Designing a nanobody against sporulation protein YabP

The target was sporulation protein YabP from Bacillales.

Target sequence: MVEPNKAKHQELHLLNRKLLDITGVLNVESFDSEEFLLQTELGAMTIRGHNLHIKNLNLEQGLVSIEGTVNSLSYLDPGSNSSSKGLLGKLFR

Starting nanobody, numbered sequentially along the chain: QVQLVESGGGSVQAGGSLRLSCAASGNLSNLDAMGWFRQGPGKEREGVASILISYDLTYYTDSVKGRFTISQDNAKNTIYLQMNSLKPEDTAMYFCAGVVRPGSFSLRPRHYDYWGRGTQVTVSS

Predicted structure:
């Protein structure tokens, strides 16, 4: 039985480009020190930067805290193009 | 320095189940993540499931979600892959892998430092 999502609600709090708190996270697909790929209630999200690491993780509450130097945050739109499969596959080569 | 030994492979009819084990030994103090990979005939090695040991965080490739479960027994330094509802396309050599570089977690083979020799899984129709 699949429970309904509590709310289509996501907040991003970025303090000093160094500490990023994210809500609405469903899973962490992959990460290294320069990139995180998250599955969220509002779509897949990539976070890029340097010296990135998990500070806190609580997927039962949908919470992820990432520490490091944050350069960008992007949602990935799987329905926007036919070439996105190739691009998404290359993000984690 | 890290050795990984898979077991539990074999032949099974479609719809059947198998459980793979991967025992880790050696210097495990920096072993951060482990995963299961597979290589079918004429195909490149692909990630199946991964686990980040300290958080018990798991991730699965889409084709096995709901059918396969990765788990760990930290007391035995062992991970498992419970494979249910097996299909002929799951036929492959299955490899256990580990990474000792903290802060990496993926289904990408090149992110992993250590590899087992593999165990064959064959699913007949």
């Amino acid at each position: 039985m699949v429970e309904p999502n509590k709310a289509k609600h996501q907040e991003l709090h970025l303090l000093n480009r160094k500490l990023l708190d994210i809500t609405g996270v469903l899973n962490v697909e992959s990460f290294d020190s320069e990139e995180f790929l998250l599955q969220t209630e509002l779509g897949a999200m990539t976070i890029r930067g340097h010296n990135l690491h998990i500070k806190n993780l609580n997927l039962e509450q949908g919470l992820v805290s990432i520490e490091g130097t944050v350069n960008s945050l992007s949602y990935l739109d799987p329905g926007s193009n036919s070439s996105s499969k190739g691009l998404l596959g290359k993000l984690f080569r | 320095q890290v050795q990984l030994v898979e077991s539990g492979g074999g032949s099974v009819q479609a719809g059947g189940s198998l459980r793979l084990s991967c025992a880790a030994s050696g210097n495990l103090s920096n072993l951060d993540a482990m995963g299961w990979f597979r290589q079918g005939p004429g195909k490149e090695r692909e990630g199946v499931a991964s686990i980040l040991i300290s958080y018990d965080l798991t991730y699965y490739t889409d084709s096995v979600k709901g059918r396969f479960t990765i788990s760990q027994d930290n007391a035995k330094n062992t991970i498992y892959l419970q494979m249910n509802s097996l299909k002929p396309e799951d036929t492959a050599m299955y490899f256990c892998a580990g990474v000792v570089r903290p802060g990496s977690f993926s289904l990408r083979p090149r992110h992993y430092d250590y590899w087992g020799r593999g165990t064959q899984v064959t699913v007949s129709s």

All structures and binding effects described here are computed estimates, which only experiments could confirm.

The first design changed the binder's Arg110 to Glu in CDR3, an edit predicted to be harmless. The arginine had rested against target Phe92 and Arg93 and hydrogen-bonded to the Arg93 backbone, whereas the glutamate made no lasting contact. Those interactions apparently contributed little. The starting nanobody remained the best design so far.

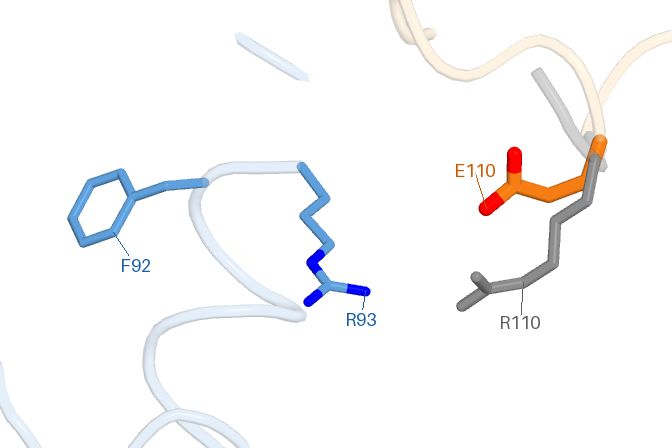
Binder Arg110 to Glu near target Phe92 and Arg93, with the old side chain gray, the new one orange and target residues blue. These views use one predicted model apiece and draw its polar contacts as dashes; the description keeps to bonds found in a majority of the models.

Tyr55 to Phe in CDR2, together with Ser104 to Arg in CDR3, gave a predicted gain. Phe55 lay against target Ile54 and Leu57 as the tyrosine had, and Arg104, like the serine, only grazed target Phe31 and Asp32. Removing a hydroxyl may have suited the hydrophobic patch, and a positive charge may have suited the nearby aspartate, but neither edit was tested alone. Both were carried forward.

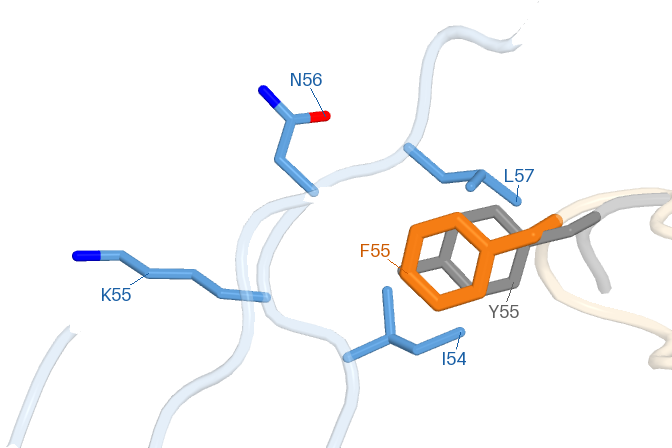
Binder Tyr55 to Phe beside target Ile54, Lys55, Asn56 and Leu57.

Tyr59 to Phe in CDR2 and Gly103 to Phe in CDR3 were jointly predicted to be very harmful. Tyr59 had touched target Glu29 and hydrogen-bonded to it, while Gly103 had skimmed target Phe31, Asp32 and Ser33. The new design could not be placed reliably on the target, so the missing hydroxyl and the added bulk were only possible causes.

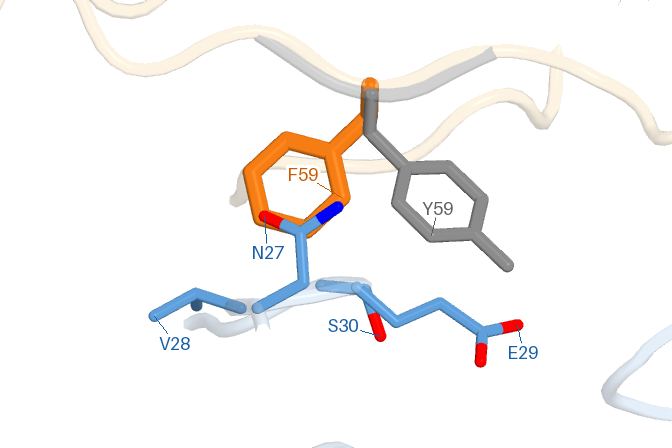
Binder Tyr59 to Phe, laid onto the earlier design's pose, with target Asn27, Val28, Glu29 and Ser30.

Two CDR2 edits, Phe55 to Arg and Thr58 to Tyr, produced a large predicted loss. Phe55 had covered target Ile54 and Leu57, and Thr58 had scarcely reached target Asn27. No dependable model of the new complex emerged. Putting a charge against hydrophobic residues was a plausible cost, although the larger side chain at 58 may also have mattered.

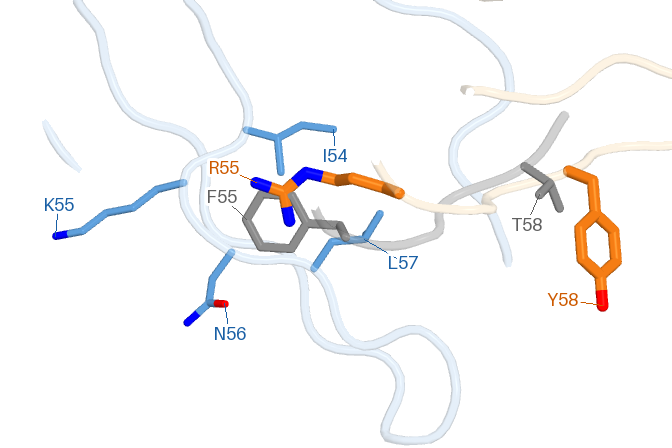
Binder Phe55 to Arg and Thr58 to Tyr, with target Ile54, Lys55, Asn56 and Leu57.

The single edit Leu31 to Phe, in CDR1, was predicted to be strongly harmful. The leucine had no persistent contact with the target, and the edited binder's position was uncertain, so the contacts did not explain this result.

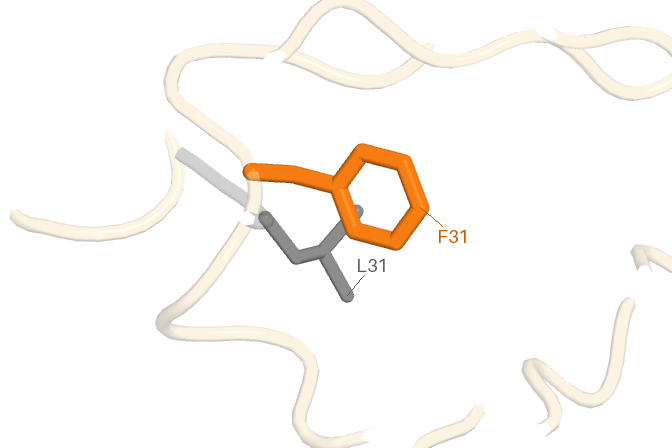
Binder Leu31 to Phe, with no target residue close enough to draw.

The next design paired Leu57 to Tyr in CDR2 with Arg101 to Asp in CDR3, and the pair was predicted to be helpful. Tyr57 kept the leucine's contacts with target Val28 and Leu57, reached target Leu59, and formed hydrogen bonds to target Asn27 and the Val28 backbone. Tyrosine seemed suited to a site offering both hydrophobic surface and polar partners. Position 101 had no steady contact before or after, though its charge reversal could have contributed. Elsewhere, binder Tyr59 settled against target Asn27 and binder Arg104 against target Asp32, while binder Phe105 lost touch with target Glu29. Both edits entered the best design so far.

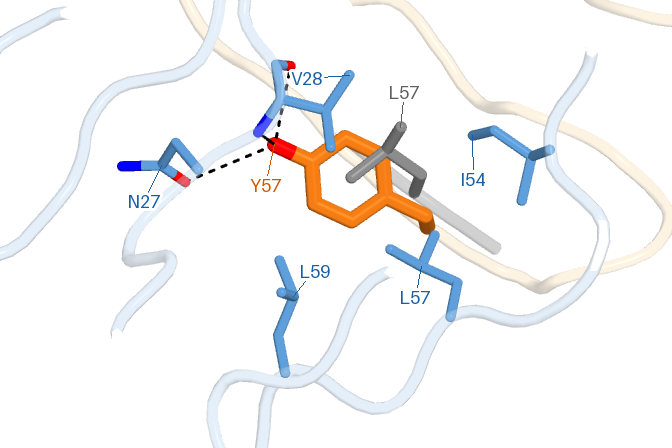
Binder Leu57 to Tyr among target Asn27, Val28, Ile54, Leu57 and Leu59.

Changing Gly103 to Asp in CDR3 was predicted to be neutral. Where glycine had only brushed the target, aspartate lay against target Ser33 and His53 and made a backbone-to-backbone hydrogen bond with Ser33. The added contacts brought no net benefit, perhaps because accommodating a side chain there had its own cost. Glycine was kept.

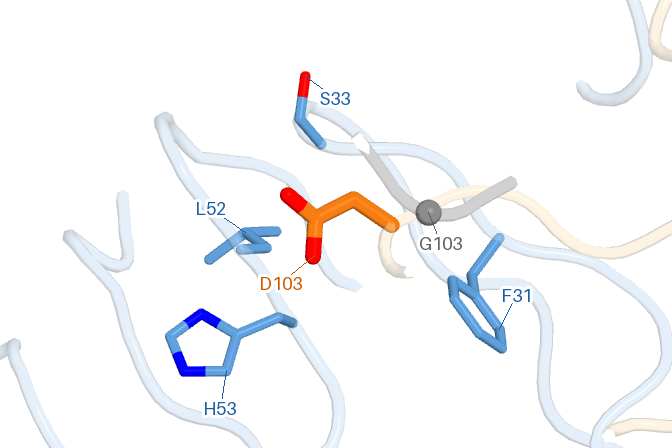
Binder Gly103 to Asp near target Phe31, Ser33, Leu52 and His53.

With Leu52 to Phe in CDR2 and Gly103 to Gln in CDR3 came a predicted loss. Binder residue 52 met target Phe31 in either form. Gln103 contacted target Ser33 and His53 and hydrogen-bonded to target Asn51 and the backbones of target Ser33 and Leu52. These richer contacts did not explain the outcome; crowding at 52 or strain in CDR3 might have outweighed them.

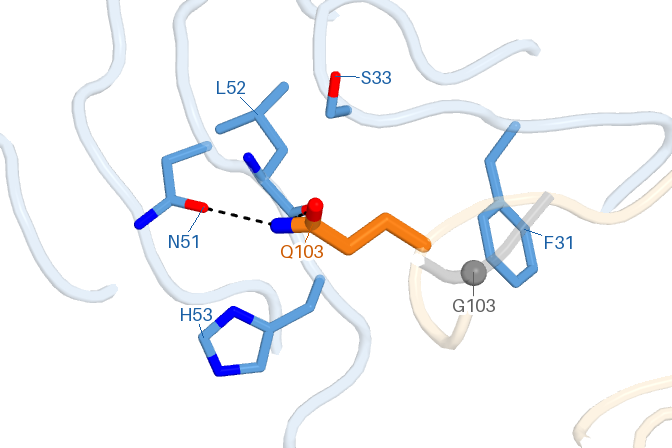
Binder Gly103 to Gln with target Phe31, Ser33, Asn51, Leu52 and His53.

Combining Tyr57 to Phe in CDR2 with Ser106 to Ala in CDR3 was predicted to be very harmful. Each edit removed a hydroxyl, and the resulting binder had no trustworthy placement. Tyr57 had hydrogen-bonded to target Asn27 and Val28, whereas Ser106 had only lightly touched target Glu29 and Ser30. That made the tyrosine's hydroxyl the likelier cause, without isolating it.

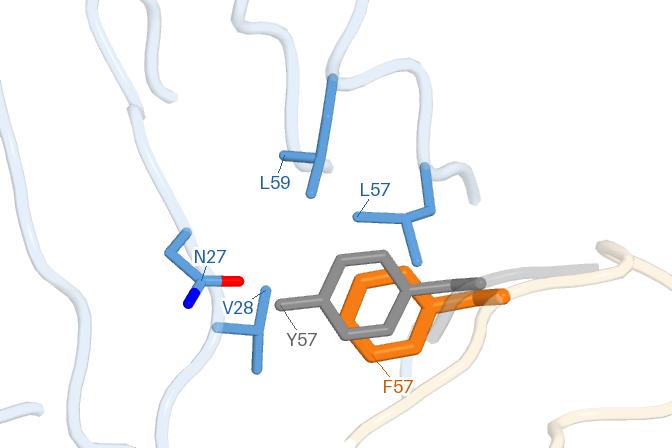
Binder Tyr57 to Phe beside target Asn27, Val28, Leu57 and Leu59.

Leu31 to Phe in CDR1, this time with Ile53 to Val in CDR2, was predicted to be harmless. Neither position held a steady target contact before or after, although binder Gly103 gained a backbone hydrogen bond with target Ser33. The earlier cost of phenylalanine at binder position 31 thus seemed to depend on the surrounding sequence. Neither edit was carried forward.

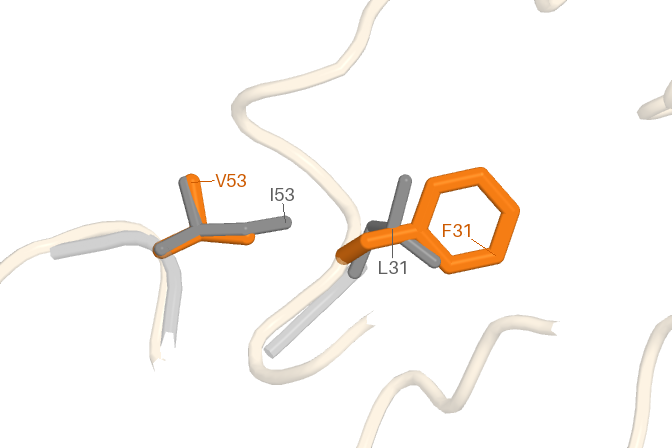
Binder Leu31 to Phe and Ile53 to Val, with no target residue near enough to show.

Tyr57 to Val in CDR2 and Phe105 to Ile in CDR3 led to a large predicted loss. Tyr57 had spanned target Val28, Leu57 and Leu59, while Phe105 had leaned on target Phe31 and paired with its backbone. The smaller, branched replacements probably covered these surfaces less well, but the modelled complex was too uncertain to show it.

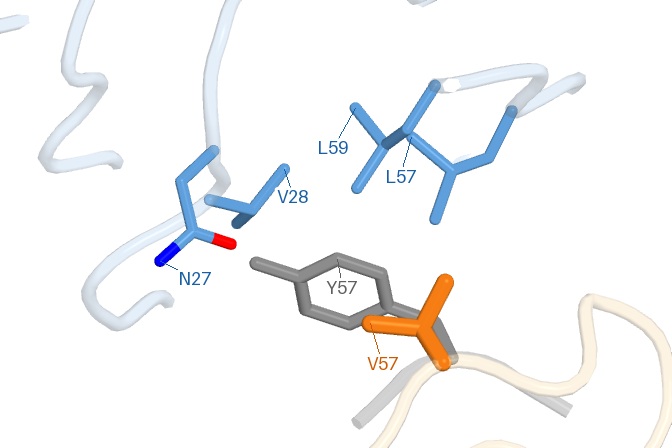
Binder Tyr57 to Val with target Asn27, Val28, Leu57 and Leu59.

Pairing Leu31 to Phe in CDR1 with Tyr57 to Leu in CDR2 was predicted to be harmful. Binder position 31 still made no lasting contact. The new leucine touched target Val28, Leu57 and Leu59 but lacked the tyrosine's hydrogen bonds. Target Glu29 gained a hydrogen bond from binder Tyr59 and contact with binder Phe105, which apparently did not compensate.

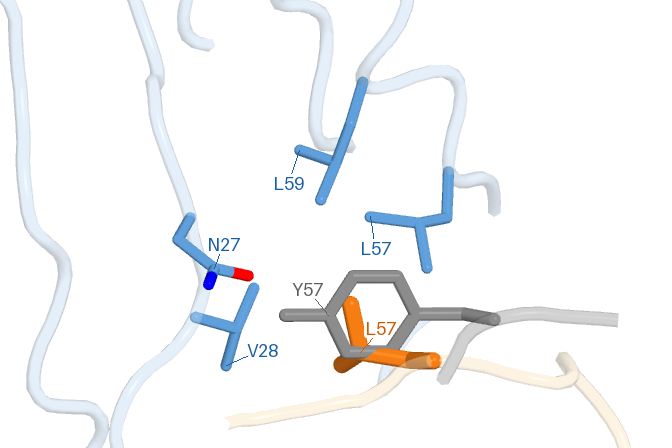
Binder Tyr57 to Leu near target Asn27, Val28, Leu57 and Leu59.

Tyr57 to Leu was then combined with Arg104 to Phe in CDR3, for a predicted loss. The leucine retained target Val28 and Leu57 but gave up target Leu59 and the hydrogen bonds. Phe104 rested against target Asp32 as arginine had, though without a complementary charge, and binder Phe105 regained target Glu29. Either edit could have been responsible.

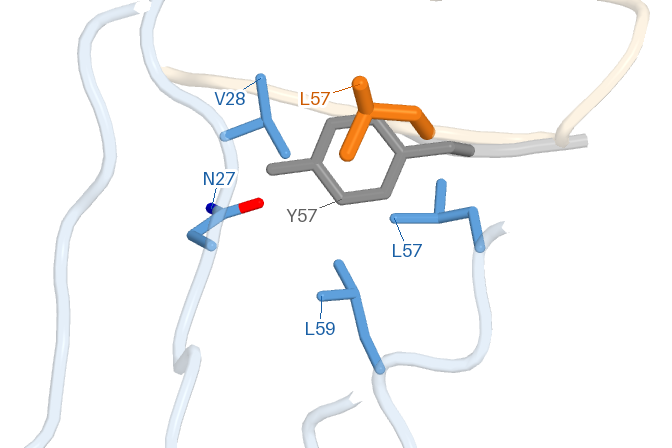
Binder Tyr57 to Leu, shown with target Asn27, Val28, Leu57 and Leu59.

On its own, Val100 to Lys in CDR3 was predicted to be helpful. Neither side chain made steady contact with the target. Nearby, however, binder Arg104 formed a salt bridge with target Asp32, and binder Phe105 again met target Glu29. The lysine may have acted indirectly, by adjusting the loop or making it more positive opposite an acidic stretch of the target. This became the best design so far.

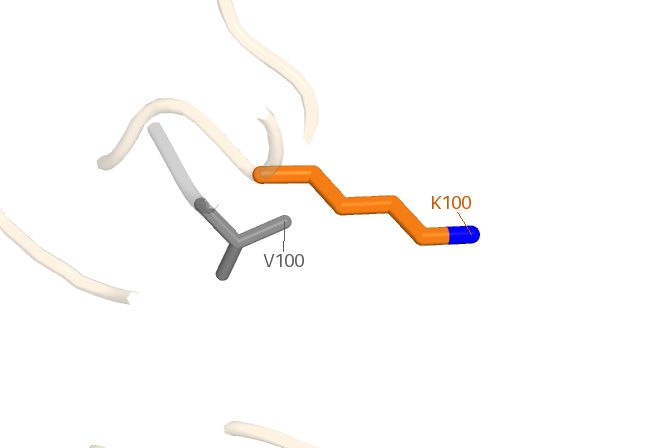
Binder Val100 to Lys, with the old binder laid onto the new pose and no target residue close enough to draw.

Tyr57 to Leu and Arg104 to Phe were repeated with Lys100 in place, and the predicted loss was now large. The new design had no reliable binding position. Leucine could not supply the tyrosine's hydrogen bonds, and phenylalanine could not keep the newly formed salt bridge to target Asp32, which may explain why the pair cost more than before.

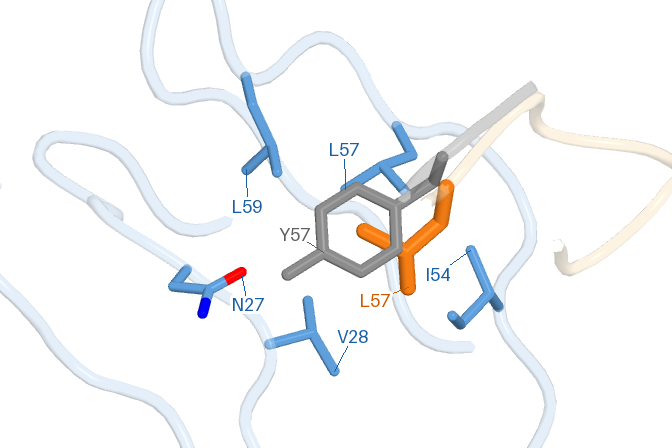
Binder Tyr57 to Leu among target Asn27, Val28, Ile54, Leu57 and Leu59.

Together, Tyr57 to Glu in CDR2 and Arg110 to Met in CDR3 were predicted to be severely harmful. The complex could not be modelled with confidence. Arg110 by then only grazed target Arg93 and had tolerated replacement earlier, so the more probable cause was exchanging a ring for a charge beside the hydrophobic target residues Val28, Leu57 and Leu59.

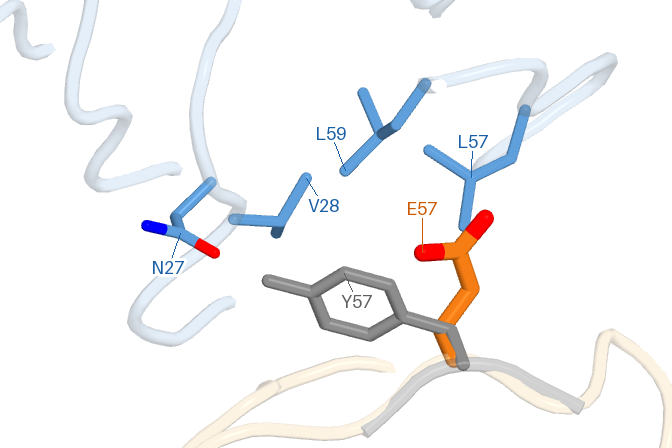
Binder Tyr57 to Glu, laid onto the earlier design's pose, with target Asn27, Val28, Leu57 and Leu59.

A design carrying Leu52 to Tyr in CDR2 and Phe105 to Tyr in CDR3 showed a large predicted loss. Both positions still touched target Phe31, and residue 105 kept its backbone hydrogen bond to it, but no longer contacted target Glu29. Larger, more polar side chains may have fitted poorly around the target's nonpolar ring, though their separate effects were unknown.

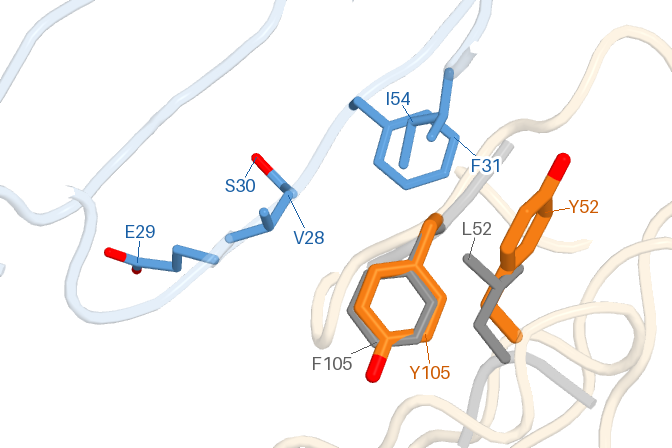
Binder Phe105 to Tyr and Leu52 to Tyr, with target Val28, Glu29, Ser30, Phe31 and Ile54.

Gly103 to Tyr in CDR3 was predicted to be harmful. The tyrosine spread over target Ser33, Asn51, Leu52 and His53 and paired with the Ser33 backbone, while binder Ser106 reached target Ser30. However, binder Arg104 lost its salt bridge to target Asp32, and binder Phe105 lost target Glu29. Fitting the ring apparently traded useful interactions for less valuable ones.

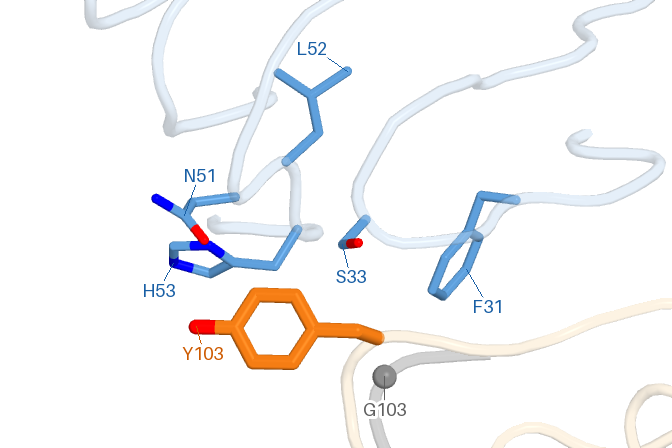
Binder Gly103 to Tyr beside target Phe31, Ser33, Asn51, Leu52 and His53.

For Tyr57 to Leu in CDR2 with Val99 to Thr in CDR3, the outcome was a large predicted loss. The leucine kept only target Val28 and Leu57, without the tyrosine's hydrogen bonds or its reach to target Leu59. Residue 99 had no stable contact in either form, yet the salt bridge between binder Arg104 and target Asp32 also disappeared. Changes in both loops may therefore have contributed.

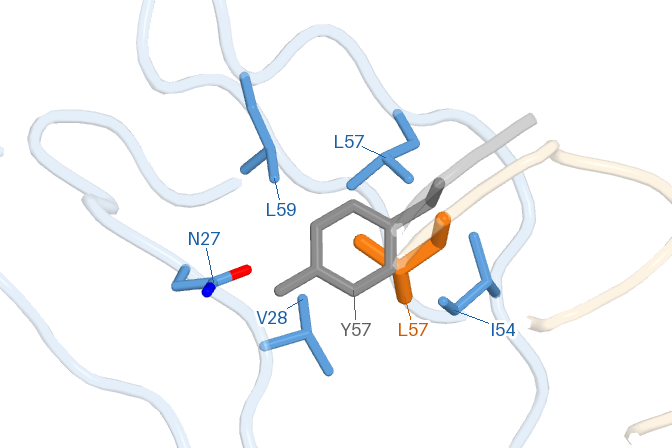
Binder Tyr57 to Leu with target Asn27, Val28, Ile54, Leu57 and Leu59.

The best design overall carried Tyr55 to Phe, Leu57 to Tyr, Val100 to Lys, Arg101 to Asp and Ser104 to Arg. It represented a large predicted gain over the start, and its interface was modelled with confidence.

Final sequence: QVQLVESGGGSVQAGGSLRLSCAASGNLSNLDAMGWFRQGPGKEREGVASILISFDYTYYTDSVKGRFTISQDNAKNTIYLQMNSLKPEDTAMYFCAGVKDPGRFSLRPRHYDYWGRGTQVTVSS

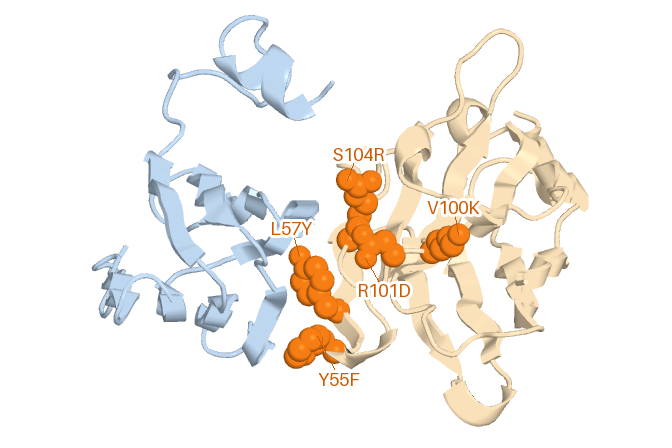
The whole final complex, with the target pale blue, the binder pale orange and side chains that differ from the start as orange spheres.

Against YabP, the predictions favored an aromatic CDR2 laid over the target's strands. Binder Phe55 supplied a nonpolar ring against target Ile54, Asn56 and Leu57, and binder Tyr59 lay along target Asn27 and Glu29. Position 57 was best served by tyrosine, which covered target Val28, Leu57 and Leu59 while hydrogen-bonding to target Asn27 and the Val28 backbone. Every design that replaced it was a predicted loss, although each included another edit.

Around target Phe31, the predictions favored the binder's nonpolar Leu52 and Phe105, the latter also pairing with the target backbone. They favored a positive Arg104 opposite target Asp32, apparently supported indirectly by Lys100. Binder Arg108 touched target Phe92 and hydrogen-bonded to its backbone in the final model, but was never varied.

The predictions argued against designs with a charge at binder position 55 or 57, a larger ring at 52, or isoleucine or tyrosine at 105, all on the evidence of paired edits. They also gave no reason to replace Gly103, where added side chains could make more contacts but never yielded a predicted gain.